Engineer: The target is a bacterial DUF1330 domain-containing protein: MSDPTMYLIVNSTMIPGKMEQMQNYASQVTPLLLKGGGEMIARYGVVEQMNGEGGPKAIAVMKFPSGQAIKEALSTDEFKALSVLRDEAFSRVDQMICSAL

The starting minibinder is: SEIEEIFDRVRRLKRQAPGNPEARSIYGDFLFFYYYALIELAEAGEEEAEELIEEFERAARQYEERLREAVAEAAAQ

Computed backbone of the complex, before any changes:
Amino acid sequence: MSDPTMYLIVNSTMIPGKMEQMQNYASQVTPLLLKGGGEMIARYGVVEQMNGEGGPKAIAVMKFPSGQAIKEALSTDEFKALSVLRDEAFSRVDQMICSAL
Amino acid sequence: SEIEEIFDRVRRLKRQAPGNPEARSIYGDFLFFYYYALIELAEAGEEEAEELIEEFERAARQYEERLREAVAEAAAQ
């Protein structure tokens, strides 16, 4: 039985005024996730938070061939090295491995 | 506005190389940039927005050029 397809779902909120840092991070992280087998399949902007507090401003959904592929992509030294740049650009980045229900 | 015109051109360029990984990557980064640019402009005051528009249009044109190069390279393959 082959491993099931899994999804990396990323919630994010950019720090106001950090557009250059955000662009710098995106240009480096996206190729790493693609190299790890990821495919961007959906992007959502959060128009309004109807309840709750502190939700994200953006949501991205990436399809991967397996949950192991996601774990491996997020565990590389190259990916980990980008955390400083990520934290300079974003106040929120949640990275979640999800299955389709 | 010029940034909206650039957005339309970028969308058309992406369609010329459907399935090309590099073009898809550049296009995805552009959409992320564009979304946040709209948020920054909506929260800015009138004078600040004018300055931000010039900065964001310059960035958007860089995405357009990168995508145009990727699409041209894919067509030559």

Analyst: Every structure and binding outcome here is a computed prediction, with nothing measured experimentally.

Engineer: In the binder's second helix, Tyr36 hydrogen-bonds to the target backbone at Ser12 and Met14 and rests against Met14, Met19, Met22 and Ala58. Does Y36F strengthen binding?

Analyst: No, predicted binding gets weaker. Phe36 reaches the target's Thr13 and Phe90 but leaves Met19 and Met22. Without a hydroxyl it cannot make those hydrogen bonds, which may be the cost in this setting.

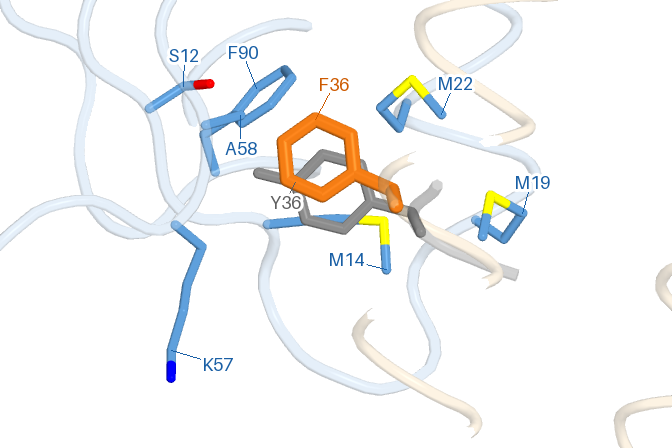
Y36F near the target's Ser12, Met14, Met19 and Met22, with the old side chain gray, the new one orange and target residues blue. The close-ups each come from a single predicted structure, whose polar contacts are dashed; the text counts only contacts that most of the models share.

Engineer: Binder Arg24, in the same helix, only grazes the target's Glu39. Does R24K impair binding?

Analyst: No, modelled binding is left intact. Lysine keeps the charge and makes no lasting contact, so this position seems peripheral.

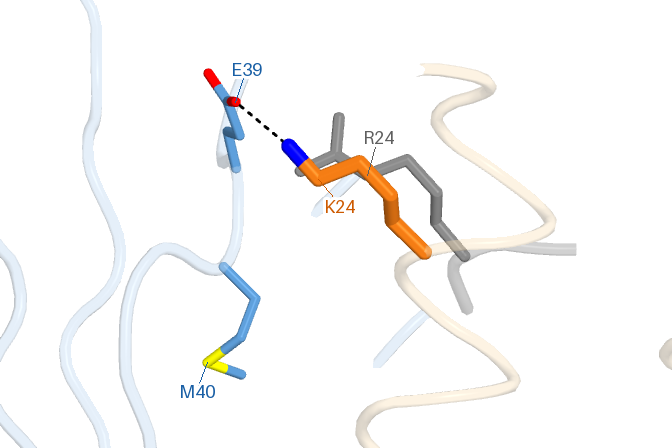
R24K with the target's Glu39 and Met40.

Engineer: Binder Phe33 lies against the target's Met19 and Gln23, while Tyr63, in the third helix, hydrogen-bonds to Gln23. Should F33M/Y63Q go into affinity maturation?

Analyst: No, the pair is predicted to undermine binding severely, leaving no reliable placement on the target. Trading rings for flexible chains may loosen the fit, but neither substitution can be blamed individually.

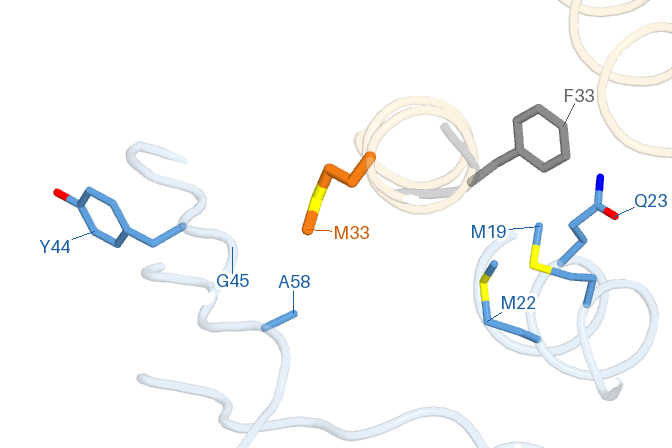
F33M, with the variant overlaid on the earlier pose, near the target's Met19, Met22 and Gln23.

Engineer: Binder Ala37 just brushes the target's Met19. Does A37W help or hurt?

Analyst: Neither, in the predictions. Tryptophan also only skims Met19, so its bulk apparently adds little. Binder Gln62 replaces Tyr63 in bonding to the target's Gln23, and binder Phe56 leaves Met19.

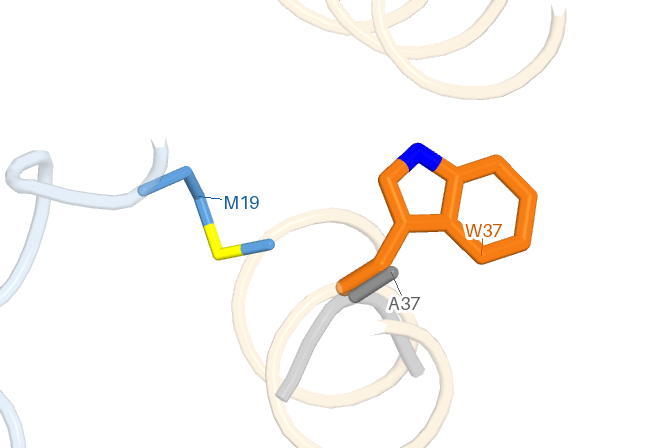
A37W beside the target's Met19.

Engineer: Phe56, in the binder's third helix, leans on the target's Met19. What happens if we go with F56H?

Analyst: Binding is expected to weaken. Histidine hardly reaches Met19, and a smaller, polar ring probably suits that oily side chain less. A new salt bridge from binder Glu43 to target Lys57 doesn't compensate.

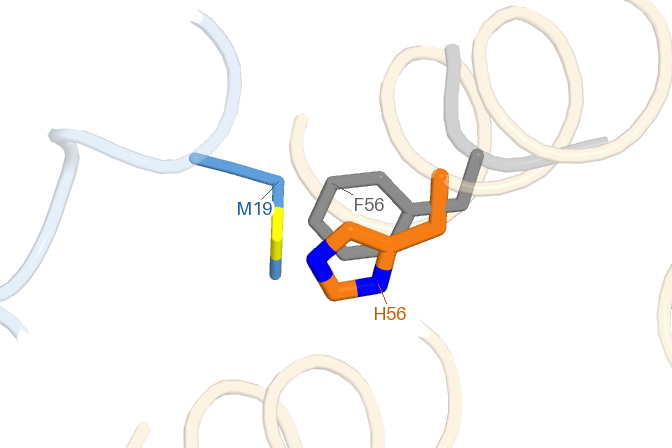
F56H beside the target's Met19.

Engineer: Binder Glu40 touches the target's Met14, Pro16 and Met19 and hydrogen-bonds to the Gly17 backbone. Tag E40G as better, worse or a tie.

Analyst: Much worse, by prediction. Glycine keeps no stable contact there. It probably costs both the hold on that target loop and some stability in the binder's helix.

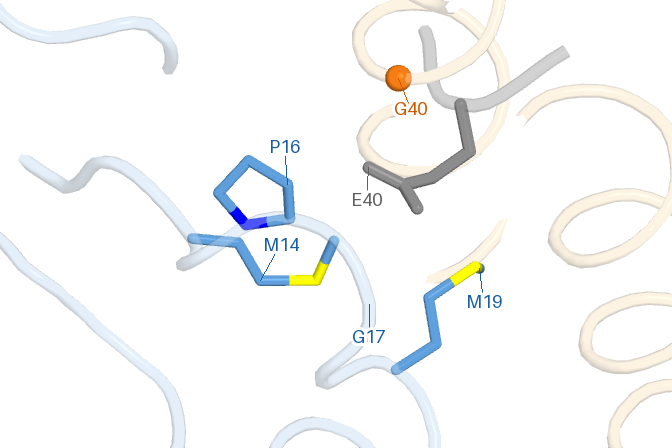
E40G with the target's Met14, Pro16, Gly17 and Met19.

Engineer: Binder Tyr35 covers the target's Gly45, Lys57 and Ala58, hydrogen-bonding to the backbone of Val46 and Lys57. Does Y35H strengthen the hold?

Analyst: Yes, it strengthens predicted binding and becomes the current lead. His35 sits against Gly45 and Val46 and keeps the Lys57 bond. Binder Phe32 gains the target's Ala58, and Tyr36 gains Thr13 and Lys57, so the smaller ring may let its neighbours settle closer.

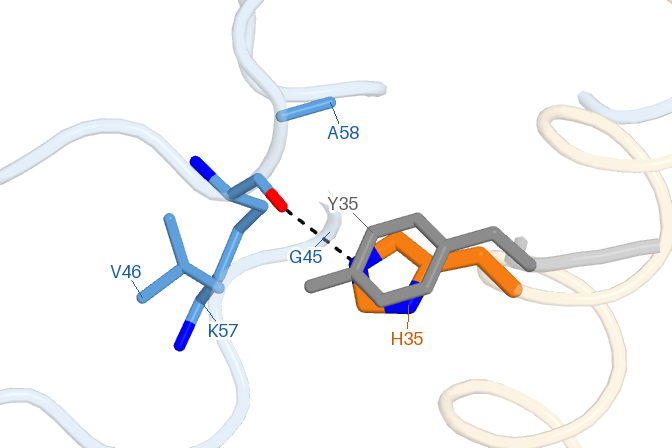
Y35H with the target's Gly45, Val46, Lys57 and Ala58.

Engineer: Binder Ile39 rests on the target's Lys57. Does I39L impair binding?

Analyst: No, computed binding holds level. Leucine keeps that contact, and binder Tyr36 adds one with the target's Phe90. Either aliphatic shape seems to suit lysine's hydrocarbon stem.

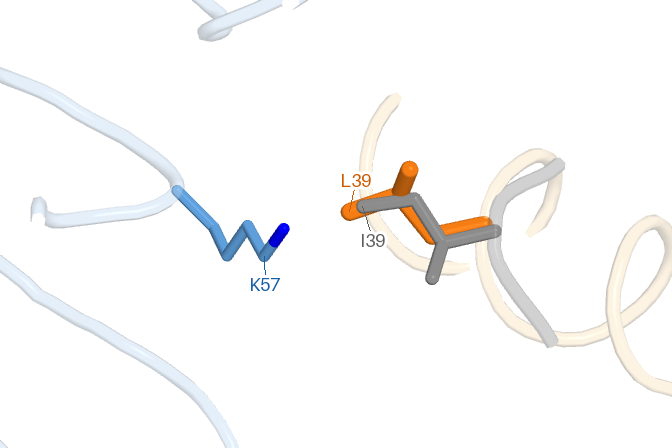
I39L beside the target's Lys57.

Engineer: Binder Phe32 touches the target's Ala58. Tyr36 still bonds to Ser12 and Met14, with Thr13, Met19, Met22, Lys57 and Ala58 around it. Should F32M/Y36Q go into maturation?

Analyst: No, modelled binding drops sharply, and the binder has no dependable position. Removing both rings probably strips the interface's hydrophobic centre, though their shares can't be separated.

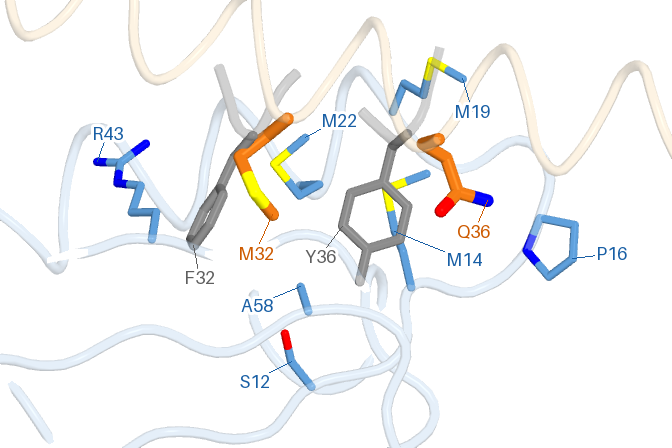
F32M/Y36Q near the target's Ser12, Met14, Met22, Arg43 and Ala58.

Engineer: In the current lead, binder Phe33 meets the target's Met19 and Gln23, and Tyr36 has those same backbone bonds and neighbours. Does F33L/Y36F help or hurt?

Analyst: It helps in the predictions, and both substitutions join Y35H in the current lead. Leu33 contacts the target's Met19 and Met22, while Phe36 gives up those residues and the hydrogen bonds but gains Phe90. Binder Ala37 and Leu52 close on Met19, His35 bonds to the Val46 backbone, and Tyr63 loses its Gln23 bond. Y36F alone was unfavorable in the starting design, so its effect may depend on its neighbours. Leucine could be covering the methionines it leaves, but no variant isolates F33L.

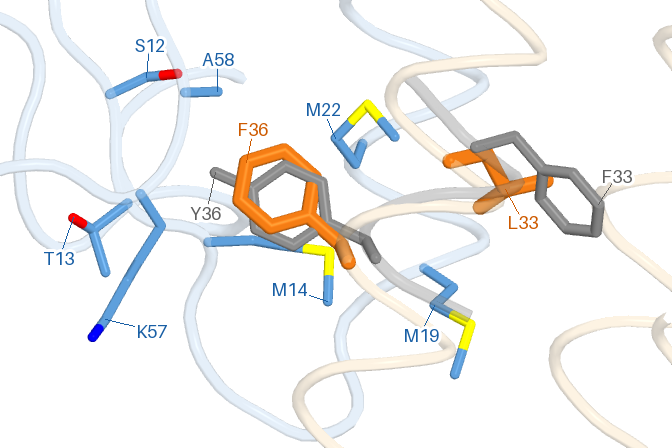
F33L/Y36F with the target's Thr13, Met14, Met19, Met22 and Ala58.

Engineer: Binder Ile39 still touches the target's Lys57. What happens with I39L on this lead?

Analyst: Nothing really; predicted binding is roughly unchanged. Leucine again makes the same contact, and isoleucine stays.

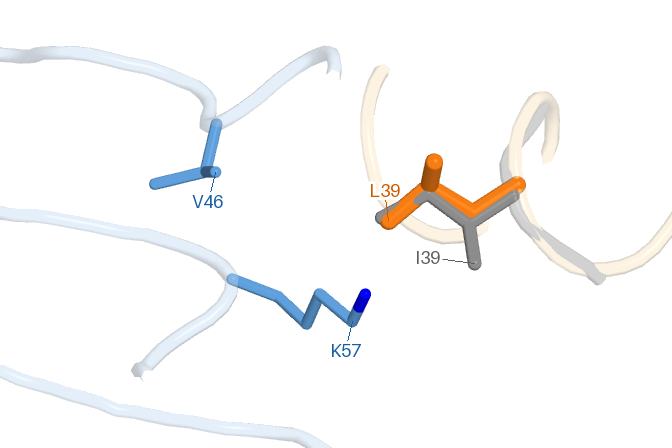
I39L with the target's Val46 and Lys57.

Engineer: Binder Phe32 now lies across Arg43, Ala58 and Ala60 on the target's strands. Is F32W better, worse or a tie?

Analyst: Far worse, as modelled. Tryptophan touches the same residues, so the contacts don't explain it. The larger ring may simply fit less comfortably.

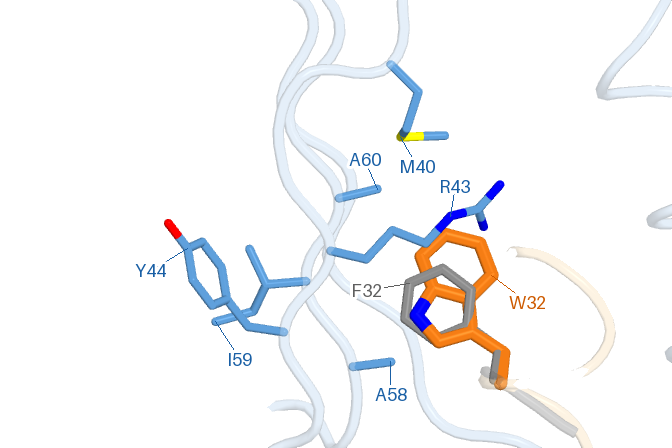
F32W with the target's Arg43, Ala58 and Ala60.

Engineer: Ala59, in the binder's third helix, sits against the target's Met19 and Glu20. Does A59N strengthen binding?

Analyst: No, predicted binding gets much weaker, despite an added hydrogen bond to the Glu20 backbone. Binder Asp29 loses its bond to target Thr30, Phe32 shifts off Ala60, and Phe36 leaves Phe90. A larger, polar side chain here may nudge the whole binder out of place.

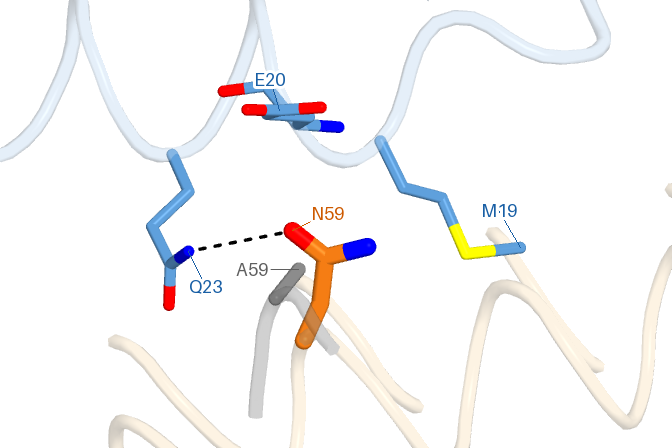
A59N with the target's Met19, Glu20 and Gln23.

Engineer: Binder Arg58 forms a salt bridge with the target's Glu20. Does R58E impair binding?

Analyst: Yes, computed binding is badly impaired. Glu58 makes no persistent contact, and the bond from binder Asp29 to target Thr30 disappears. The likely cause is losing the bridge and presenting a negative charge to an acidic residue.

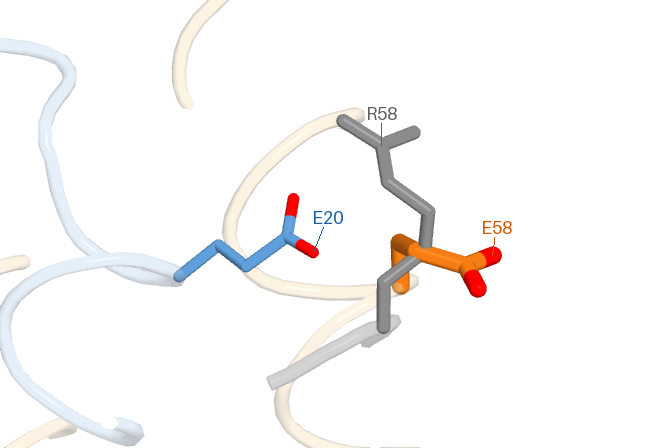
R58E beside the target's Glu20.

Engineer: Binder Phe36 contacts the target's Thr13, Met14, Lys57, Ala58 and Phe90, and Arg58 pairs with Glu20. Should F36L/R58N go into maturation?

Analyst: No, it is expected to damage binding heavily, and no trustworthy complex emerges. The central ring and the salt bridge vanish together, so either or both could be responsible.

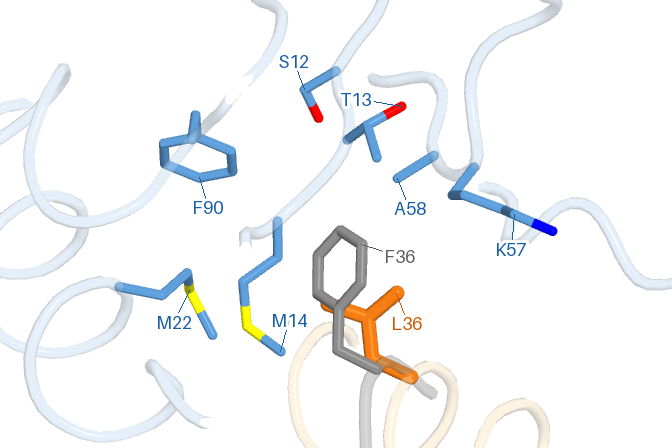
F36L near the target's Thr13, Met14, Lys57, Ala58 and Phe90.

Engineer: Binder Leu33 touches the target's Met19 and Met22. His35 lies over Gly45 and Val46, bonding to the Val46 and Lys57 backbone. Does L33S/H35K help or hurt?

Analyst: It hurts greatly in the predictions, leaving the binder's placement uncertain. Serine offers methionines little hydrophobic surface, and lysine puts a flexible positive chain near the target's Lys57. Both are plausible causes, and this round can't distinguish them.

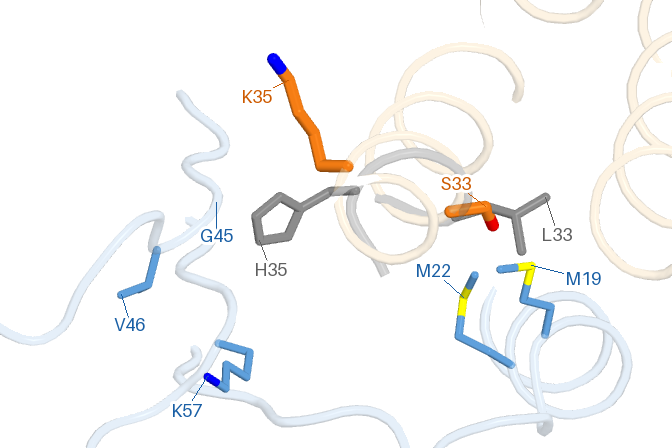
L33S/H35K near the target's Met19, Met22, Gly45, Val46 and Lys57.

Engineer: Binder Tyr63 leans on the target's Gln23, without its original hydrogen bond. What happens with Y63F?

Analyst: Predicted binding improves, making this the current lead. Phe63 keeps the contact, perhaps benefiting from shedding a hydroxyl with no target partner. Elsewhere, the backbone of binder Ser25 bonds to target Arg43, and Asp29 meets Ala26, although Phe36 leaves Thr13.

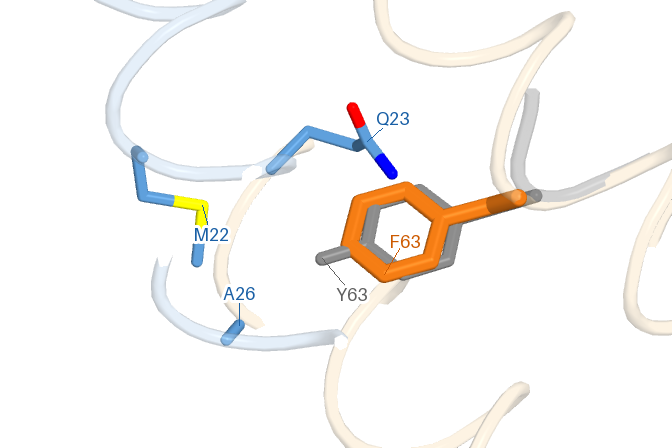
Y63F with the target's Met22, Gln23 and Ala26.

Engineer: Which design comes out best overall?

Analyst: The one carrying F33L/Y35H/Y36F/Y63F, predicted to bind far better than the start, with a confidently modelled interface: SEIEEIFDRVRRLKRQAPGNPEARSIYGDFLFLYHFALIELAEAGEEEAEELIEEFERAARQFEERLREAVAEAAAQ

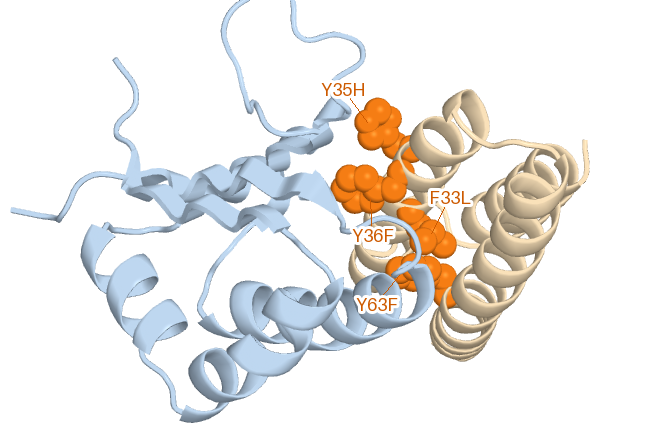
The final complex, with the target pale blue, the binder pale orange and side chains that differ from the start as orange spheres.

Engineer: What does this target want from a binder?

Analyst: The predictions favor a hydrophobic centre with polar contacts around it. On the binder's second helix, that means phenylalanine at 32 over the target's strands, and Leu33 paired with Phe36 against its methionines and Phe90. Histidine at 35 and glutamate at 40 bond to exposed target backbone.

On the third helix, they favor Phe56 and a small Ala59 against the target's Met19, a positive Arg58 opposite Glu20, and phenylalanine at 63 beside Gln23. Binder positions 24, 37 and 39 tolerate the substitutions tried.

They disfavor tryptophan at binder position 32, glycine at 40, histidine at 56, a negative charge at 58 and asparagine at 59. Every paired substitution that leaves no ring at 32, 35, 36 or 63 also fares poorly, though those rounds cannot assign blame to one position.